# A nanobody against an Okeania C-methyltransferase domain

The starting design was a 113-residue nanobody that sat mainly against a helical surface of its target, a C-methyltransferase domain-containing protein from Okeania. Nothing was tested at the bench: all structures and effects on binding are predictions.

Target sequence: MGAVPATTSAKEESKIISEVENIGDGAVKFNHLFNQLINKWQQKFDEITKKHQKVVVWGAGSKGVTFLTLFKKYNDIEYVVDLNSRKQGMYIGGAGQKIVSPEFLKDYQPEIIIIMNPIYEQEIRQLTYHLGLKSEFILV

Starting nanobody: DVQLQASGGGSVQAGGSLRLSCVASQNTENFLATGWYRQVPGSQRERVALILSSIILYAGSVEGRFTISRDNAKNSIYLQMNNLKPEDSAVYYCRALHDHEYWGQGTQVTVSS

Folding the sequences together gives this model.
Amino acid sequence: MGAVPATTSAKEESKIISEVENIGDGAVKFNHLFNQLINKWQQKFDEITKKHQKVVVWGAGSKGVTFLTLFKKYNDIEYVVDLNSRKQGMYIGGAGQKIVSPEFLKDYQPEIIIIMNPIYEQEIRQLTYHLGLKSEFILV
Amino acid sequence: DVQLQASGGGSVQAGGSLRLSCVASQNTENFLATGWYRQVPGSQRERVALILSSIILYAGSVEGRFTISRDNAKNSIYLQMNNLKPEDSAVYYCRALHDHEYWGQGTQVTVSS
């Protein structure tokens, strides 16, 4: 089956899930691509857990919420970075991560930053460098 | 969705000053980056000044001479350019990085010796 069962439940509203339901005739190829995505990140989170690394997600928009919801059971991510001051201090619905400012990372010192919007990569690298971080970056 | 309009360019003798303005169609306070770039014909655009979250960055060639600022009440980003040199001559563009990358139209700065 091409559809993700979780999309029929508590509304893990996500760009990925919505795009899945629009694929139609690609059901077999979608299942393969979706499984590749799941396997890739399960392996990555397994490595992170074994190394006791701290990870944050950058971006509390719909893509970030979707990502955190899909992988909730596979990771220990506690924080999501967002520049919108009205979001900071709030929590991701369903997934439970706290939304923080970039300045929070000076104290938290994550080893890995997952960037939800690749167009931000250079700017995030520059900002985190000035914050004193030595993080690795993963683009989604 | 975000429109940027740059202005304030002109001609000035070396040592002079100009102030560039960029008016955005919405508040840019929560954008990851807002800033100014410049381009000489035949070259790539180069970064001049950037507001990156809470941090301000300058190209080495303009540090100490240029000042970027933002007025959120007016949805505006400014570039105060002091002690201008002929090598500062270029078309200046404002840029905002939010959900997408947005560019203003250019404003010409010409510095004569």
């Amino acid at each position: 089956m091409g559809a993700v069962p979780a999309t029929t439940s508590a509304k893990e509203e996500s760009k990925i899930i919505s795009e899945v339901e629009n694929i139609g005739d690609g059901a077999v190829k979608f299942n393969h691509l979706f499984n590749q995505l799941i396997n890739k990140w399960q392996q990555k989170f397994d490595e992170i857990t074994k190394k006791h690394q701290k990870v944050v997600v950058w971006g509390a928009g719909s893509k970030g919420v979707t990502f955190l919801t899909l992988f909730k059971k596979y990771n220990d991510i506690e924080y999501v970075v967002d520049l919108n001051s009205r979001k900071q201090g709030m929590y991701i619905g369903g997934a439970g991560q706290k939304i923080v400012s970039p300045e929070f990372l000076k104290d938290y010192q994550p080893e890995i930053i997952i960037i939800m919007n690749p167009i931000y990569e250079q700017e995030i690298r520059q900002l985190t460098y000035h914050l004193g971080l030595k993080s690795e970056f993963i683009l989604v | 969705d975000v429109q940027l309009q740059a202005s304030g360019g002109g001609s000035v003798q070396a040592g002079g000053s100009l102030r560039l303005s960029c008016v955005a169609s919405q508040n840019t306070e929560n954008f990851l980056a807002t800033g100014w770039y410049r381009q000489v014909p035949g070259s790539q655009r180069e970064r001049v000044a950037l507001i990156l979250s809470s941090i301000i960055l300058y190209a080495g060639s303009v540090e100490g001479r240029f000042t970027i600022s933002r007025d959120n009440a007016k949805n505006s980003i400014y570039l105060q350019m002091n002690n201008l040199k002929p090598e500062d001559s270029a078309v200046y563009y404002c840029r905002a990085l939010h959900d997408h990358e947005y560019w203003g139209q250019g404003t010409q700065v010409t510095v004569s010796s």

Numbering runs sequentially along each chain, not by an antibody scheme. In CDR1, the binder's N30 rested on target N84, and L32 lay against target L83, Y120 and E123. CDR2 covered target E123, Q126, L127 and H130 using L52, S53, I55 and L57, while S54 hydrogen-bonded to target E103.

In CDR3, R95 formed a salt bridge with target E123, L97 lay against target I119, Y120 and E123, and the H98 backbone hydrogen-bonded to target Y120. Framework residue R47 added a hydrogen bond to target Q126. Each round applied swaps to the baseline, the best design up to that point.

## Round 1: N30E/R95E

Grafting N30E/R95E onto the baseline loosened its predicted grip, and the variant had no reliable pose. N30 had rested on target N84, and R95 had paired with target E123. Trading that salt bridge for two facing carboxylates seems the likely trouble, although the swaps were not separated.

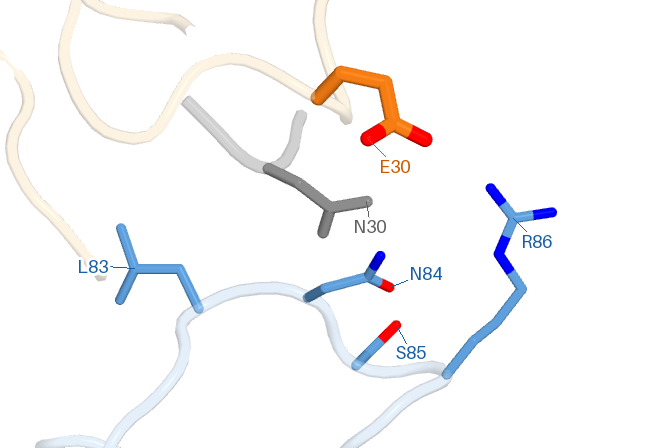
N30E laid onto the earlier design's pose near target L83, N84, S85 and R86, with the old side chain gray, the new one orange and target residues blue. Dashes in these pictures mark polar contacts in a single prediction; the text follows the consensus of the predictions, so the two can differ.

## Round 2: A33G/L50A

For A33G/L50A, the computed verdict was a loss. In the baseline, A33 in CDR1 only grazed target E123, and L50 in CDR2 grazed target Q126. The trimmed variant could not be placed with confidence, which such light contacts hardly explain. The starting design was kept.

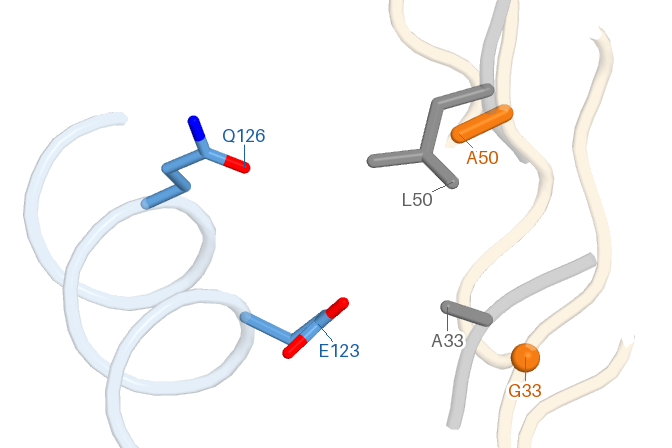
A33G/L50A beside target E123 and Q126.

## Round 3: S54R/L57N

With S54R/L57N, predicted binding deteriorated, and no dependable pose emerged. Arginine might seem a natural partner for target E103, but it is far longer than the serine that hydrogen-bonded there. Asparagine also replaced a leucine that lay against target H130, so either CDR2 swap could have been responsible.

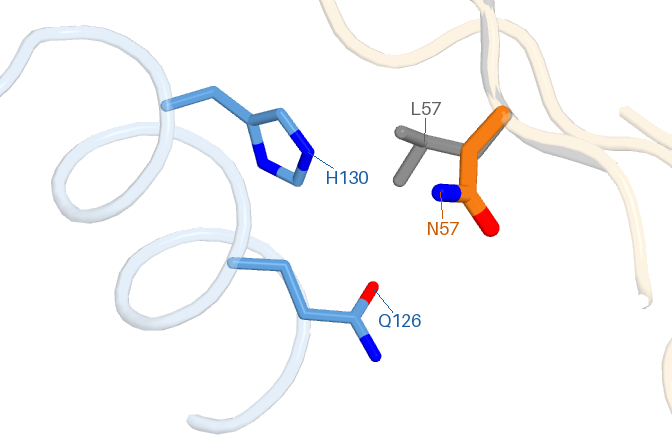
L57N laid onto the earlier design's pose near target Q126 and H130.

## Round 4: S53G/D99K

The S53G/D99K variant lost predicted affinity, and its placement was uncertain. Glycine removed the side chain touching target L127 and may have made CDR2 more flexible. The charge reversal in CDR3 affected a residue that had only brushed target N117, I119 and Y120, and its share of the loss is unknown.

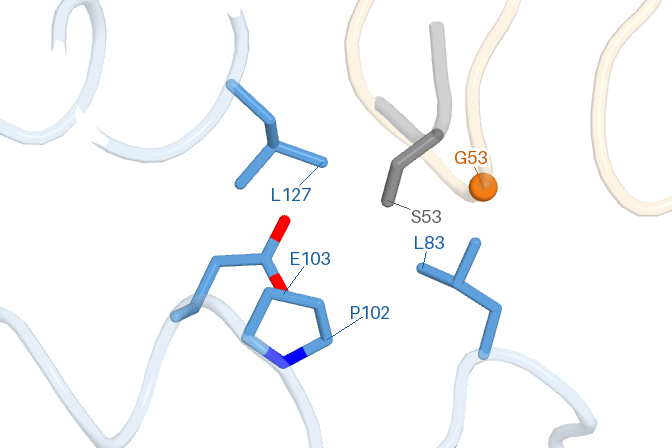
S53G among target L83, P102, E103 and L127.

## Round 5: L52T/S53G

Against the baseline, L52T/S53G was expected to bind more weakly. L52 had spanned target E123, Q126 and L127, with S53 also touching L127. Shortening both side chains plausibly stripped too much cover from that helical surface, though there was no trustworthy pose to inspect.

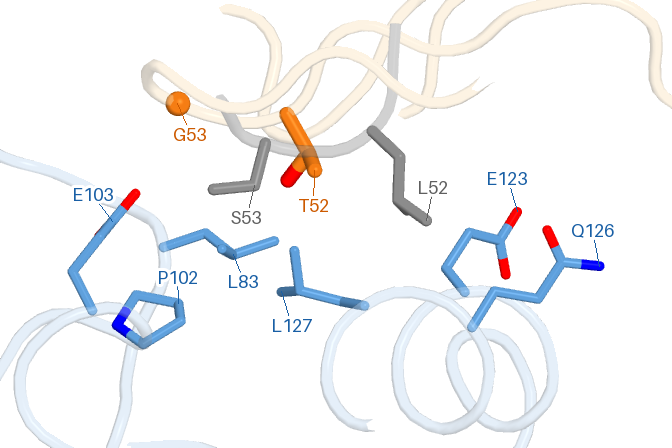
L52T/S53G with target L83, P102, E103, E123, Q126 and L127.

## Round 6: S53V

Introducing S53V alone weakened the modelled grip and left the nanobody without a convincing pose. Valine is a chemically reasonable neighbor for target L127, which the serine had touched, so the contacts offer no explanation. The starting design remained the baseline.

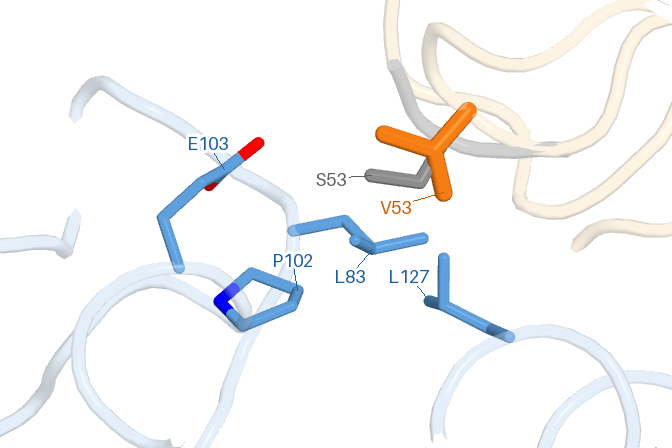
S53V among target L83, P102, E103 and L127.

## Round 7: A33S/T34V

For A33S/T34V in CDR1, the computed verdict was a large gain. Where alanine had grazed target E123, serine hydrogen-bonded to it, and the binder's L57 picked up contact with target Q126. Position 34 made no steady target contact as either threonine or valine.

A small hydroxyl donor suits a nearby carboxylate, making the new bond an appealing explanation, but V34 may have helped from within the nanobody. Both swaps were carried forward.

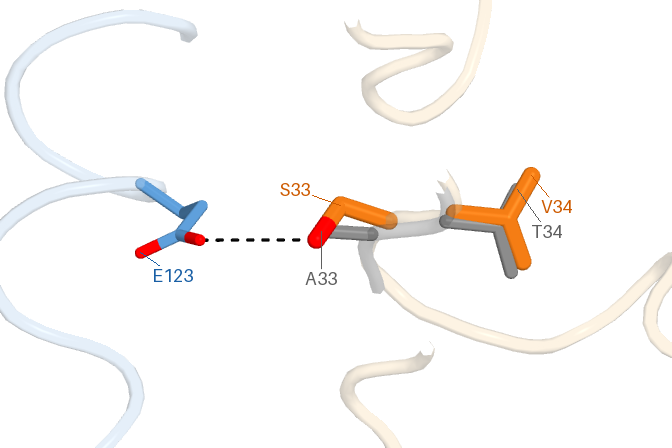
A33S/T34V beside target E123.

## Round 8: S33H/L52W

With S33H/L52W, predicted binding fell sharply, and the pose became unreliable. Histidine replaced the serine bonded to target E123, while tryptophan replaced the leucine lying across target E123, Q126 and L127. Two rings introduced around the same glutamate probably crowded the interface.

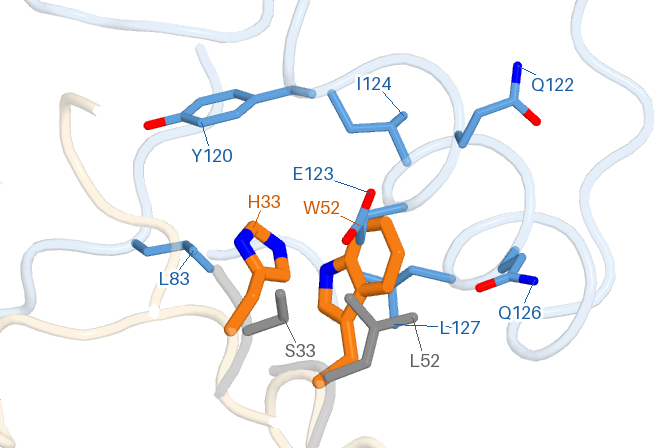
S33H/L52W laid onto the earlier design's pose near target L83, Y120, Q122, E123, I124, Q126 and L127.

## Round 9: S53D/L57E

The S53D/L57E variant lost a great deal of predicted affinity, although it still docked. D53 touched target L83 as well as L127, and E57 exchanged leucine's packing against target Q126 and H130 for a hydrogen bond to Q126. Placing a carboxylate against two leucines, with acidic target E103 nearby, may have cost more than the new contacts returned.

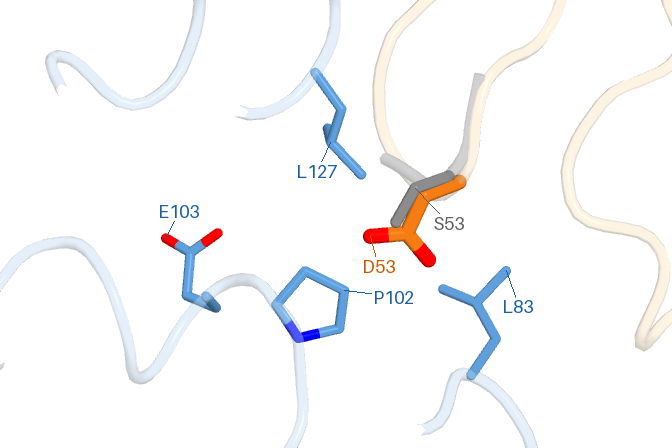
S53D among target L83, P102, E103 and L127.

## Round 10: S33T

Compared with the baseline, S33T was expected to bind far more weakly, and no credible pose was found. Threonine retains the hydroxyl that serine used to bond to target E123, but adds a methyl branch. Since this swap stood alone, it suggests that position 33 has little spare room or needs its hydroxyl at a precise angle.

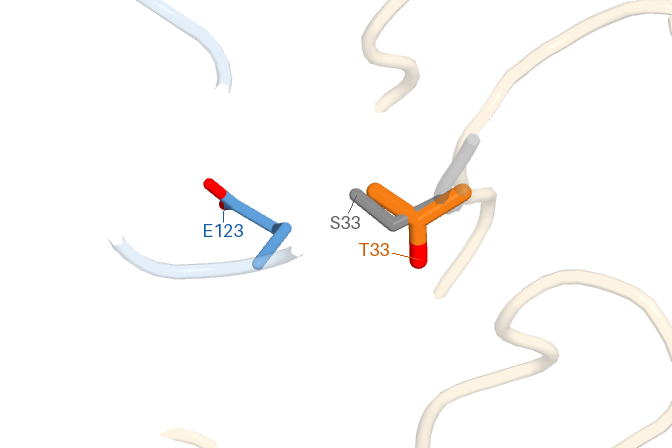
S33T beside target E123.

## Round 11: S53V

Grafting S53V onto the baseline, which now carried A33S/T34V, improved its predicted grip. Serine had touched target L127, whereas valine reached both L127 and L83, giving two leucines a compact hydrophobic partner. The swap was carried forward.

The same swap had lost ground in round 6, and the backgrounds differed only by A33S/T34V. Perhaps that pair settled the pose enough for valine's packing to count.

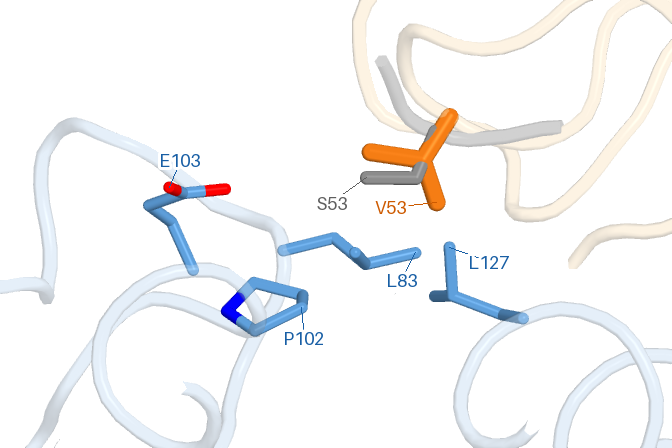
S53V among target L83, P102, E103 and L127.

## Round 12: L50D/V53L

For L50D/V53L, the computed verdict was a heavy loss, with the nanobody's position unresolved. L50 had skimmed target E123 and Q126, so aspartate would bring negative charge close to the glutamate. Leucine may also have been too long for the space V53 occupied against target L83 and L127. The two effects could not be told apart.

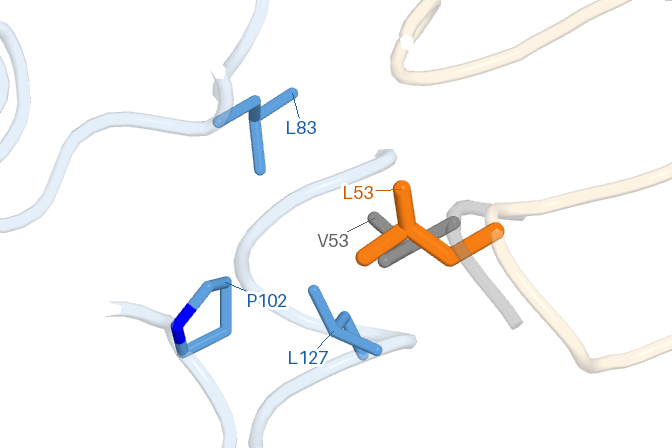
V53L near target L83, P102 and L127.

## Round 13: S33I/L57N

With S33I/L57N, predicted binding deteriorated badly, leaving no reliable pose. Isoleucine cannot make serine's hydrogen bond to target E123, and it is branched like the threonine tried earlier. L57 only brushed target Q126 in this baseline, so position 33 is the stronger suspect.

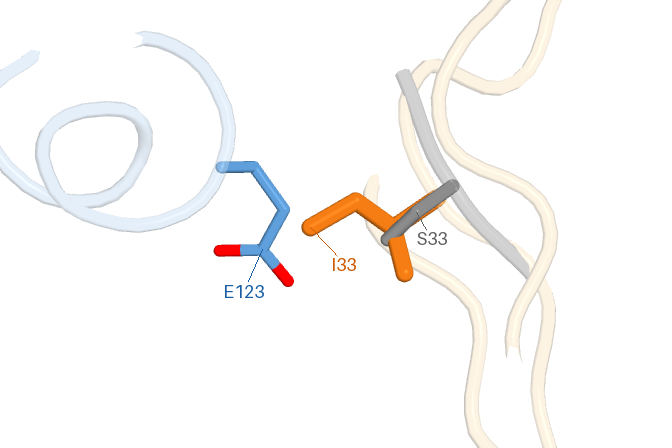
S33I laid onto the earlier design's pose near target E123.

## Round 14: N30Q/L52M

The N30Q/L52M variant lost much of its predicted affinity. Q30 kept the contact with target N84 and added a hydrogen bond to target S85, while M52 covered target E123, Q126 and L127 as leucine had. The contacts do not explain the loss, though ordering two longer, more flexible side chains may have carried a cost.

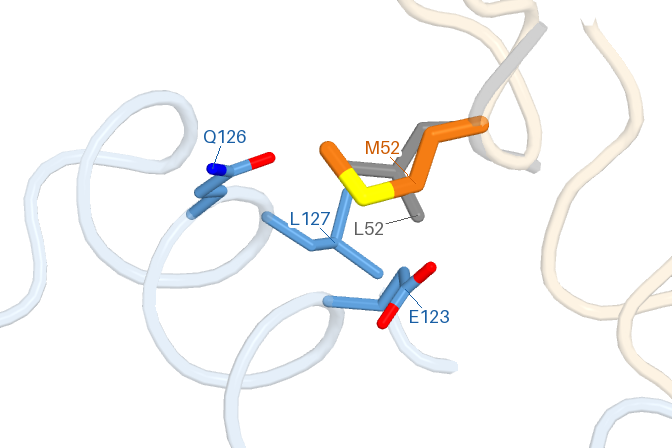
L52M against target E123, Q126 and L127.

## Round 15: S33G/I55T

Set against the baseline, S33G/I55T was expected to bind much more weakly, and it could not be docked with confidence. Glycine removed the hydroxyl serving target E123, and threonine put a smaller, polar group where I55 had lain against target L127 and H130. Either change could account for the result.

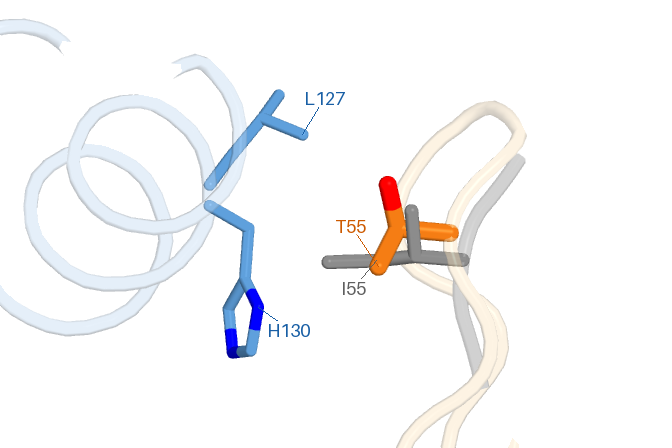
I55T near target L127 and H130.

## Round 16: L50A/L57V

Adding L50A/L57V loosened the modelled grip. L50 had lightly touched target E123 and Q126, and L57 had grazed Q126, but neither shorter replacement kept a steady contact. The binder's S33 also lost its hydrogen bond to target E123, suggesting that these peripheral side chains helped hold the central contacts in register.

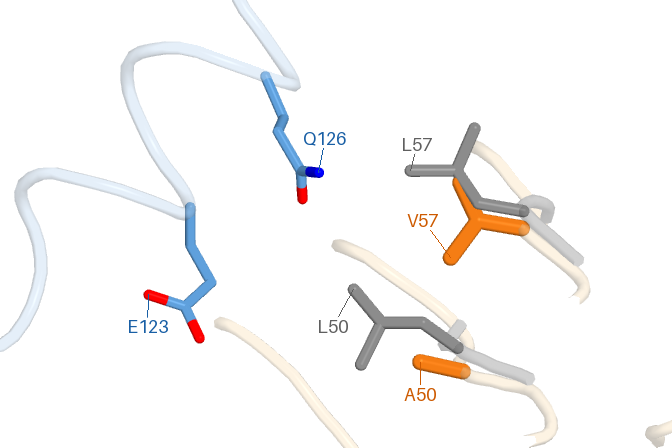
L50A/L57V near target E123 and Q126.

## Round 17: L50K/D99R

For L50K/D99R, the computed verdict was a gain. Lysine turned leucine's glancing contacts into a salt bridge with target E123 and a hydrogen bond to target Q126. R99 kept the backbone hydrogen bond that D99 had by then formed with target N117, and added another to target Y120.

Elsewhere, the binder's N30 gained contact with target L83, while the bonds from R47 to target Q126 and from the H98 backbone to target Y120 disappeared. Extra positive charge near E123 plausibly helped, but neither swap was tried alone. Both were kept.

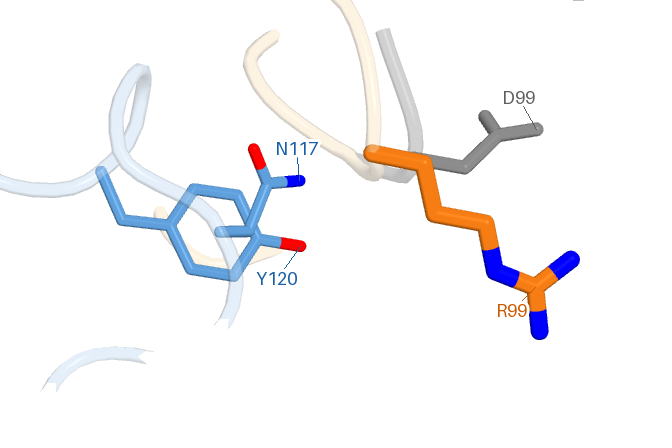
D99R beside target N117 and Y120.

## The final design

The best design overall carried A33S/T34V/L50K/S53V/D99R. It had a confidently modelled interface and was predicted to bind far better than the starting nanobody.

Final nanobody: DVQLQASGGGSVQAGGSLRLSCVASQNTENFLSVGWYRQVPGSQRERVAKILVSIILYAGSVEGRFTISRDNAKNSIYLQMNNLKPEDSAVYYCRALHRHEYWGQGTQVTVSS

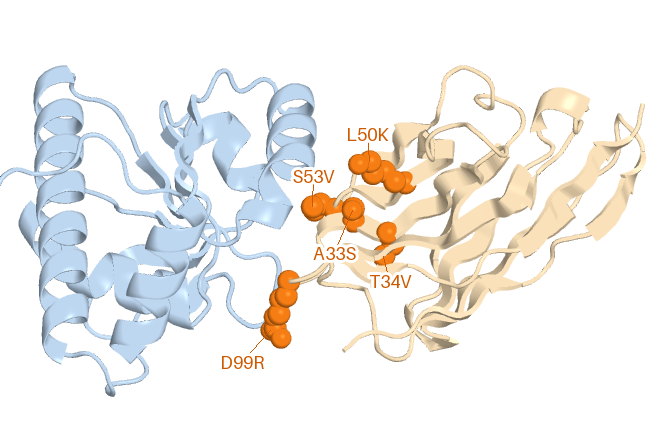
The whole final complex, with the target pale blue, the binder pale orange and side chains that differ from the start as orange spheres.

## What this target wants from a binder

The predictions favor a binder organized around target E123, with serine at position 33 donating a hydrogen bond and K50 and R95 supplying salt bridges. K50 also reaches target Q126, while V34 accompanies S33 without a steady contact of its own.

Around that polar center, they favor closely fitted aliphatic side chains: L32 and L97 against target Y120 and its neighbors, L52 across E123, Q126 and L127, and I55 and L57 toward H130. Valine suits position 53, against target L83 and L127, though it helped only with A33S/T34V present. At the edges, N30 rests on target L83 and N84, S54 bonds to target E103, and the R99 backbone bonds to target N117 and Y120.

The predictions argue against acidic residues near target E123 or at position 53, against replacing S33 even with threonine, and against shortening the hydrophobic side chains of CDR2 or exchanging L52 for a longer or bulkier residue. Apart from S33T, those warnings rest on paired swaps, so they are less certain for any single position.